A minibinder for a cyanobacterial response regulator receiver protein

The target is a response regulator receiver protein from Cyanobacteriota, possibly one domain of a longer chain.

Target sequence: MDTAKILIVEDEFIIAKGLARKLEKLGYQVVGTIASGEEALSQIEETDPDLVLMDILIEGEMDGIETATEVLQKFKIPVIYLTAYGDDKTLQRAEQSGCYGYILKPFKQREVHAAIRMALSKHQQELATI

The site spans an acidic loop and the following helix, which begins with exposed hydrophobic side chains and turns basic farther along. The binder is a helical protein of 70 residues.

Starting binder: SKKSYKEQEDKALELQKKYNLSDEEYEGLLIYADMVKMDGSEEDFQKFYEKNKDSPRLFKAAKEYIEFLQ

Here is the predicted structure of the unmutated complex.
Amino acid sequence: MDTAKILIVEDEFIIAKGLARKLEKLGYQVVGTIASGEEALSQIEETDPDLVLMDILIEGEMDGIETATEVLQKFKIPVIYLTAYGDDKTLQRAEQSGCYGYILKPFKQREVHAAIRMALSKHQQELATI
Amino acid sequence: SKKSYKEQEDKALELQKKYNLSDEEYEGLLIYADMVKMDGSEEDFQKFYEKNKDSPRLFKAAKEYIEFLQ
């Protein structure tokens, strides 16, 4: 079984490192922890992740939804949002981006694990139908 | 005021050097801070406590780091 490669986009260092630690214990490979959308797009080209975990509020000019939209369109990599906010306006924007999941902070380790597995499985099925 | 990702990272590395923390102790500092910031699990806190209860320098680093983050 290939180890899934995960990119984390989160602008709080402690949260990003804590999430990376938890995912590595679950058997994922964390290929990076990135604080801005611009840097995330560059890192995707270098690391070719299988999935991106994306906070909506991040550093830089792009927010997480703008970044995720480019990730999905340009690279066809599934994105799951991890965010502190679940207001209806933000949720509508996230839905329009075509994301594979939306998880509110604080979250349990098993919730993220299940979401990643479902997103990867769904994405693999979509690739097989082409 | 909220610290940027780089400011948070640089401070943690500064404290590792200041208190001469091993890499394992540095990971404990990050676990403790994550627990405070994210309402971490009791299990993680107990692991931190058992590994580090006799390390006053780690506790000093952790207190200083939490004050910086706030």

Every structure and binding effect described here is predicted by computation, not measured.

At the start, the binder's first helix brings Tyr5, Gln8 and Glu9 against target Phe13, joined by Leu30 from the second helix. Binder Ala33, Asp34 and Tyr65 surround target Ile14. Salt bridges link binder Lys2 to target Asp11 and Glu12, binder Lys37 to target Glu12, and binder Asp34 to target Arg21 and Lys22. All replacements are in the binder, and each mutant is compared with the template, meaning the best design so far.

Tyr26Leu is predicted to be harmful and is dropped. The tyrosine, in the second helix, only grazes target Phe13, and leucine makes no lasting contact. Binder Lys2 also loses its salt bridge to target Glu12, so this peripheral ring may influence how the binder sits.

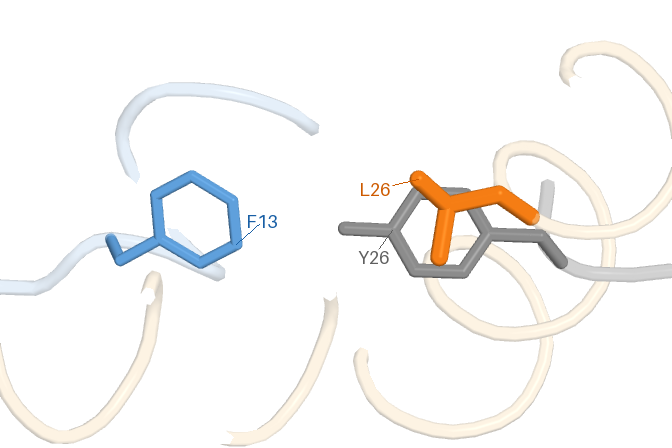
Tyr26Leu beside target Phe13, with the old side chain in gray, the new one in orange and the target in blue. In every panel, a dashed line is a polar contact in that particular model; a bond that most other predictions lack is treated as absent in the text.

With Tyr5Val, the modelled interaction gets much weaker. Tyr5 lies against target Asp11, Phe13 and Ala35, hydrogen-bonds to target Thr33 and uses its backbone to bond to target Glu59. The mutant has no reliable bound position, probably because valine is too short to cover that surface.

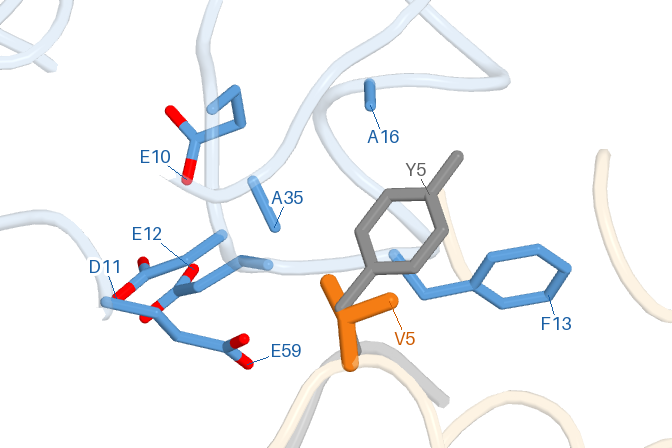
Tyr5Val among target residues including Asp11, Phe13, Ala35 and Glu59.

Leu30Ala is expected to reduce affinity sharply. Leucine rests on target Phe13, and with alanine the binder cannot be placed with confidence. A lone methyl group presumably leaves a gap beside the target's ring.

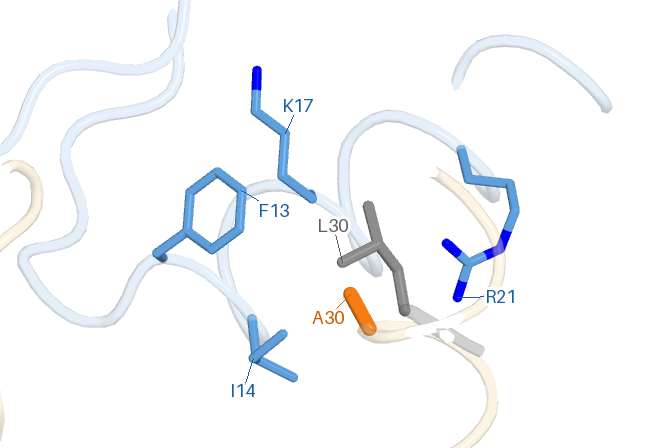
Leu30Ala overlaid on the template's pose, with target Phe13, Ile14, Lys17 and Arg21.

For Ser4Val + Tyr26Arg, the predicted effect is strongly negative. Ser4, just before the first helix, brushes target Asp11 and Glu59, and Tyr26 is similarly marginal at target Phe13. Such light contacts do not explain why the docking becomes uncertain, and neither replacement can be blamed alone.

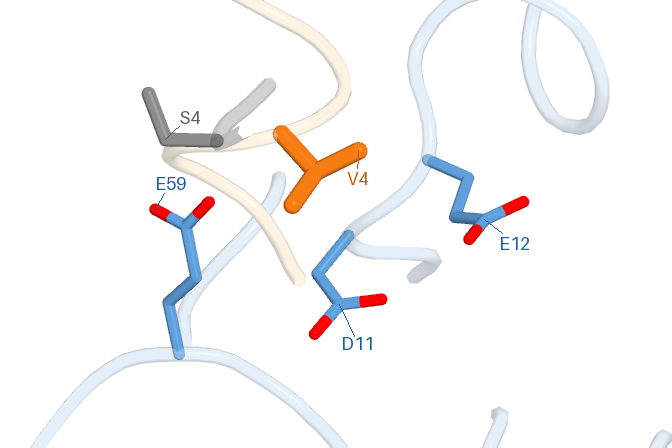
Ser4Val overlaid on the template's pose, with target Asp11, Glu12 and Glu59.

Glu27Asp + Lys47Asp is predicted to be harmless but no help, so the template stays. Position 27 loses a faint contact with target Arg21, while position 47, in the third helix, no longer holds a positive charge near target Lys25. Neither aspartate engages the target, and the two effects may be small or may cancel.

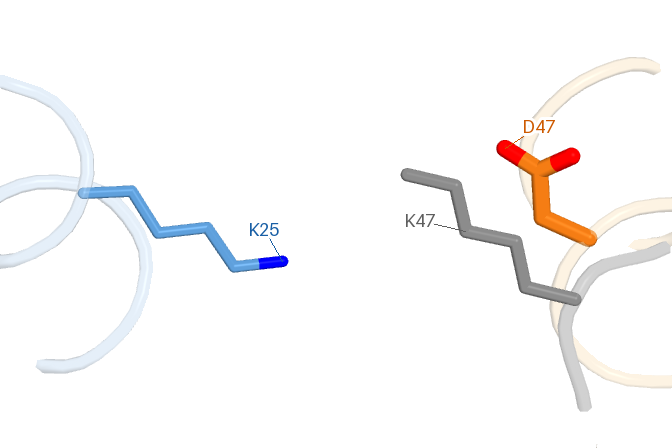
Lys47Asp shown with target Lys25.

Leu69His makes the modelled interaction far weaker. This fourth-helix leucine hardly reaches target Ile14, yet the mutant yields no convincing complex. Perhaps it supports the binder's own core, where a more polar histidine would fit poorly.

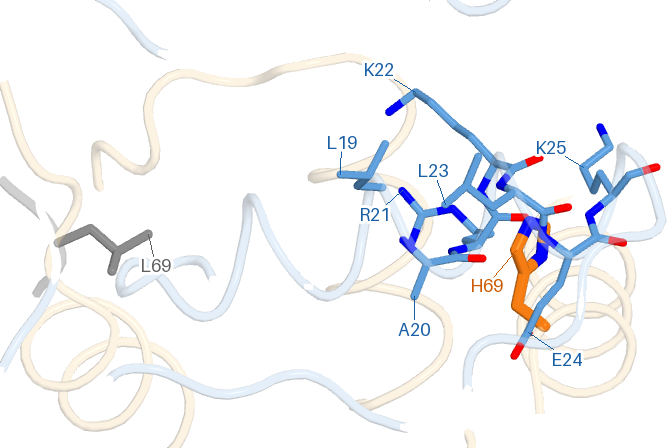
Leu69His overlaid on the template's pose, with target Leu19 through Lys25.

Gln8Ile is predicted to be very harmful. Glutamine both leans on target Phe13 and hydrogen-bonds to its backbone. Isoleucine's branched hydrocarbon cannot supply that bond, which may be why no dependable binding mode emerges.

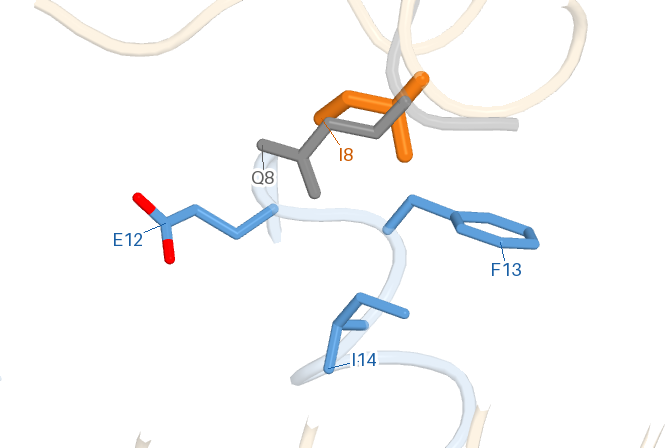
Gln8Ile overlaid on the template's pose, with target Glu12, Phe13 and Ile14.

Lys37Leu is expected to enhance affinity, and this mutant becomes the template. The second-helix position gives up its salt bridge to target Glu12 and settles against target Ile14, which binder Leu30 now contacts too. Covering an exposed hydrophobic side chain seems worth more here than an ion pair that competes with water.

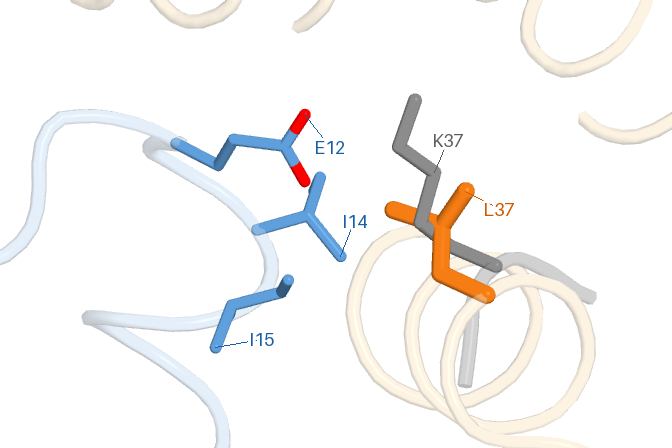
Lys37Leu with target Glu12, Ile14 and Ile15.

The predicted effect of Tyr65Arg is strongly negative. The tyrosine reaches from the fourth helix to target Ile14, whereas the arginine mutant has no well-defined placement. A charged group is probably costly to bury beside that hydrophobic patch.

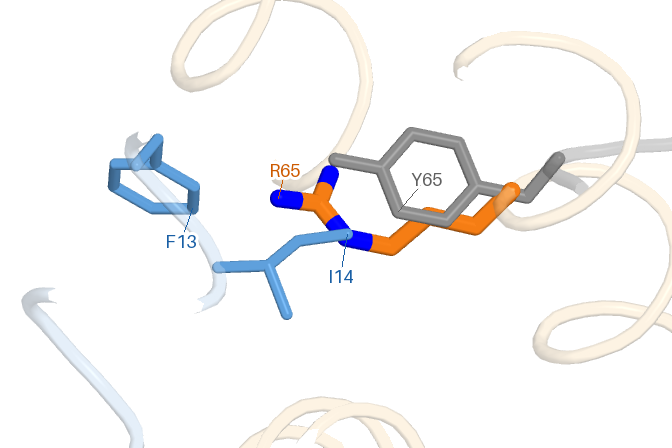
Tyr65Arg with target Phe13 and Ile14.

Gln8Arg is expected to reduce affinity greatly. Arginine can donate hydrogen bonds, and the target's acidic loop is nearby, yet no trustworthy complex results. Glutamine's bond to the backbone of target Phe13 likely depends on a length and shape that arginine cannot match.

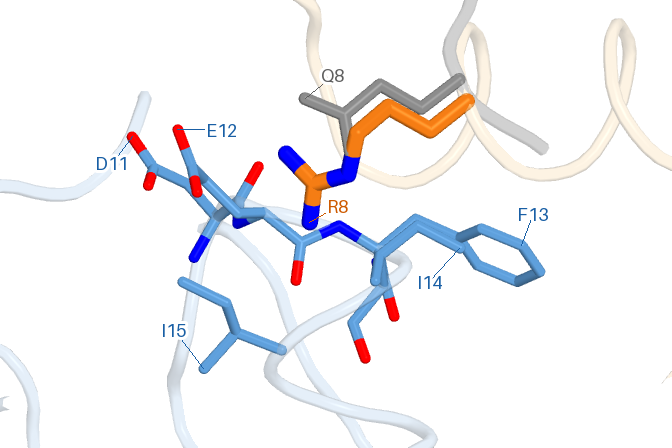
Gln8Arg overlaid on the template's pose, with target Asp11 through Ile15.

With Gln8Asp + Leu37Glu, the modelled interaction gets much weaker. The new side chains still touch target Phe13 and Ile14, respectively, but the hydrogen bond from position 8 is gone. Binder Leu30 and Met38 lose contact with target Ile14 and Pro106, although binder Asp34 picks up target Gly18. Added negative charge near the acidic loop may compound these losses, but the share of each replacement is unknown.

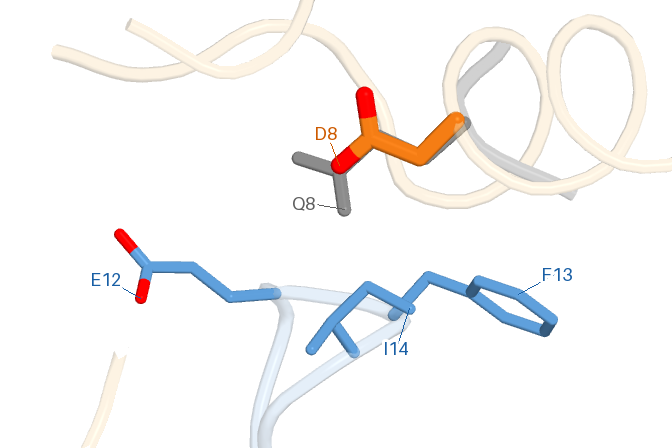
Gln8Asp with target Glu12, Phe13 and Ile14.

Lys60Glu is predicted to be helpful and joins Lys37Leu in the template. Neither side chain at this fourth-helix position holds a contact with the target, so the interface offers no explanation. The charge reversal might act within the binder itself.

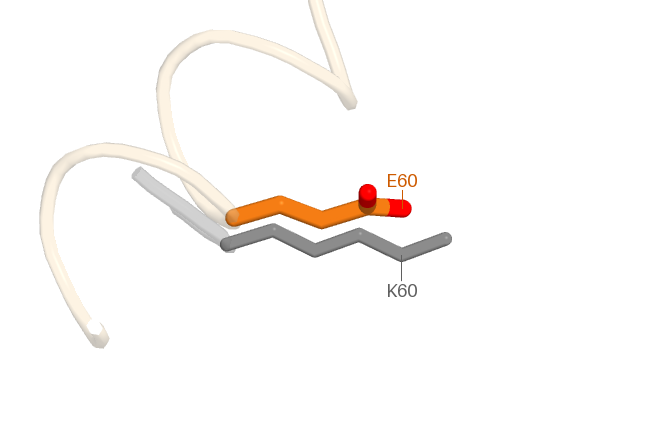
Lys60Glu, with no target residue near enough to be drawn.

Tyr5Phe leaves the modelled interaction about as strong as before and is not adopted. Phenylalanine loses the hydrogen bond to target Thr33, but keeps the ring contacts and the backbone bonds to target Asp11 and Glu59, and also touches target Glu12. Set beside the valine result, this suggests that the ring matters more than its hydroxyl.

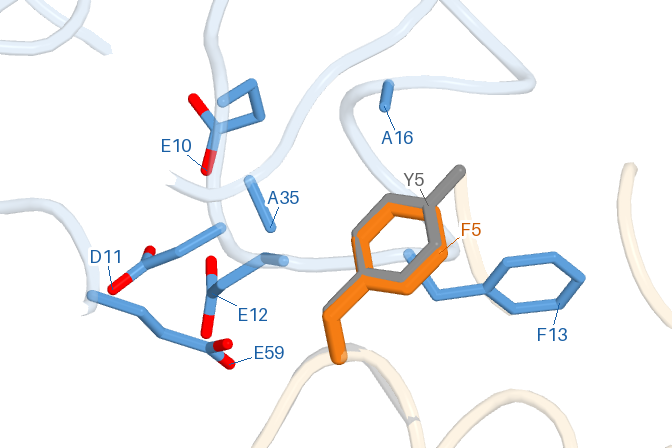
Tyr5Phe among target residues including Asp11, Glu12, Phe13 and Ala35.

For Glu9Lys, the predicted effect is negative. Both side chains lie against target Phe13, so the contacts do not account for the difference. Adding positive charge near an acidic loop is evidently no guarantee of a gain.

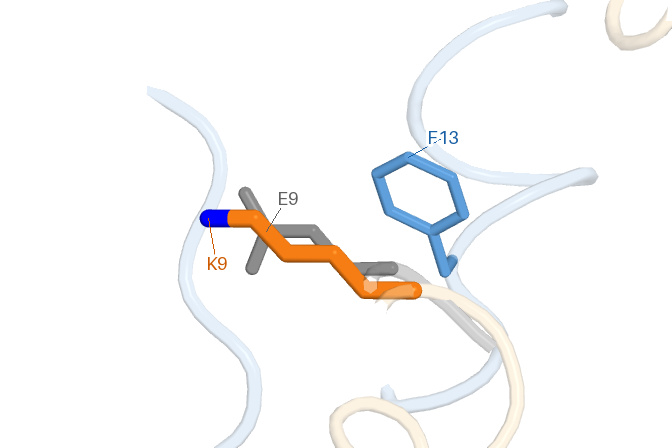
Glu9Lys beside target Phe13.

Tyr5Trp + Ala33Met is predicted to be neutral, and the template is unchanged. Tryptophan spreads onto target Glu12 and Ala16 but lacks the hydrogen bonds to target Thr33 and Asp11. Methionine meets target Ile14 as alanine does, while binder Leu30 loses that contact. A larger ring appears acceptable at position 5, at least in this pairing.

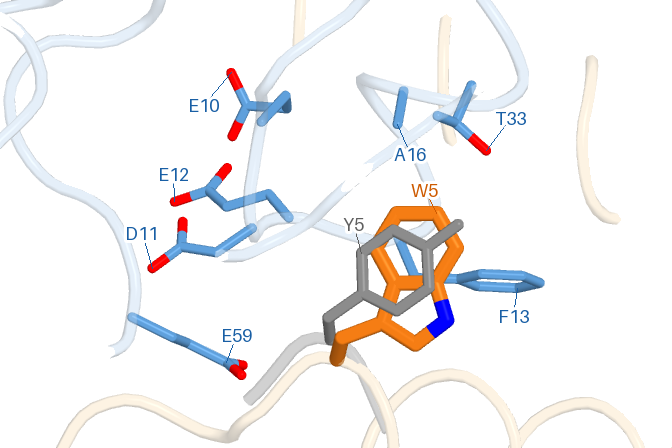
Tyr5Trp among target residues including Asp11, Glu12, Phe13, Ala16 and Thr33.

A large reduction in affinity is expected from Tyr5Gln + Leu30Trp. Both original residues contact target Phe13, and the mutant finds no clear way to dock. Losing the ring at position 5, crowding position 30 with an indole, or both could be responsible.

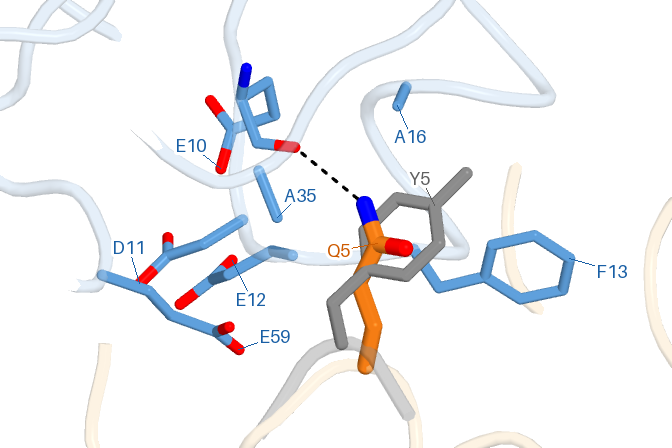
Tyr5Gln among target residues including Asp11, Phe13, Ala35 and Glu59.

Tyr65Phe weakens the modelled interaction. Phenylalanine keeps the contact with target Ile14 and adds target Phe13, but other contacts shift. Binder Tyr5 trades its backbone bond with target Asp11 for more contact with target Thr33, binder Leu30 exchanges target Ile14 for Lys17, and binder Gln8 loses its bond to the backbone of target Phe13. The extra packing may come at the cost of the first helix's alignment.

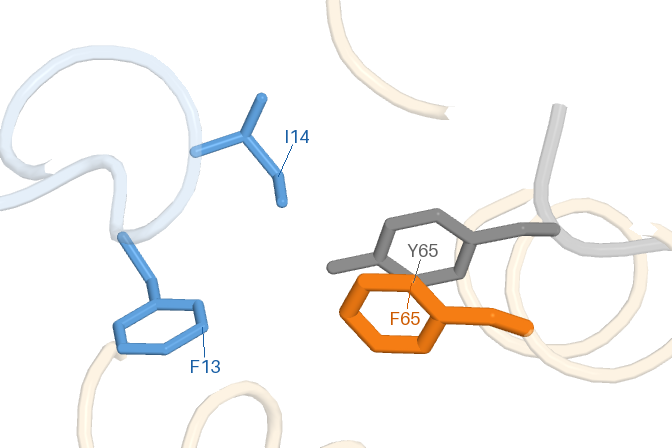
Tyr65Phe with target Phe13 and Ile14.

For Tyr65Leu + Ile66Met, the predicted effect is positive, and both enter the template. Leucine only skims target Ile14, and position 66 makes no persistent target contact before or after. Binder Leu30 loses target Ile14, while binder Gln8 gains a hydrogen bond to target Glu12. Repacking the fourth helix may seat the first more favorably, though neither replacement can take the credit alone.

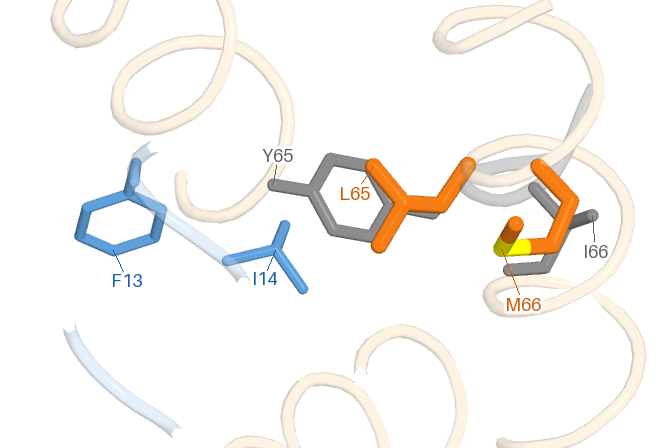
Tyr65Leu + Ile66Met with target Phe13 and Ile14.

Ile31Ser is predicted to be harmless, without a gain, and is left out. The second-helix isoleucine rests against target Arg21, which serine scarcely reaches, so this contact seems to contribute little.

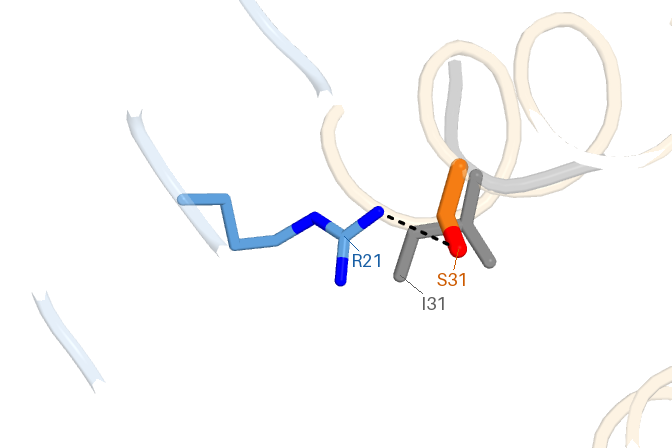
Ile31Ser beside target Arg21.

The best design overall carries Lys37Leu + Lys60Glu + Tyr65Leu + Ile66Met. Its modelled interaction is far stronger than the starting binder's, and its interface is predicted with confidence.

Final binder: SKKSYKEQEDKALELQKKYNLSDEEYEGLLIYADMVLMDGSEEDFQKFYEKNKDSPRLFEAAKELMEFLQ

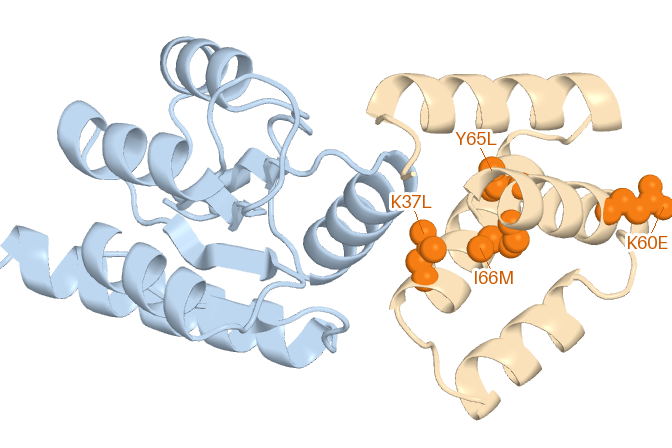
The final complex, with the target in pale blue, the binder in pale orange and the side chains that differ from the start as orange spheres.

The predictions favor a binder that encloses target Phe13 and Ile14 while hydrogen-bonding to the backbone around them. On the binder's first helix, that means an aromatic ring at position 5 and glutamine at position 8, which in the final design bonds to target Glu12 and to the backbone of target Phe13 and Ile14. On the second, it means leucine at positions 30 and 37. Around this center, binder Met38 covers target Ile15, Lys105, Pro106 and Phe107, and binder Lys2 and Asp34 pair with the acidic and basic flanks, although no mutant tests these three.

Elsewhere in the binder, the predictions prefer glutamate to lysine at positions 9 and 60, favor Leu65 together with Met66, and tolerate serine at 31 and the paired aspartates at 27 and 47. They argue against small side chains at 5 or 30, giving up Gln8, placing arginine or phenylalanine at 65, and treating Tyr26 or Leu69 as dispensable just because they make so little contact with the target.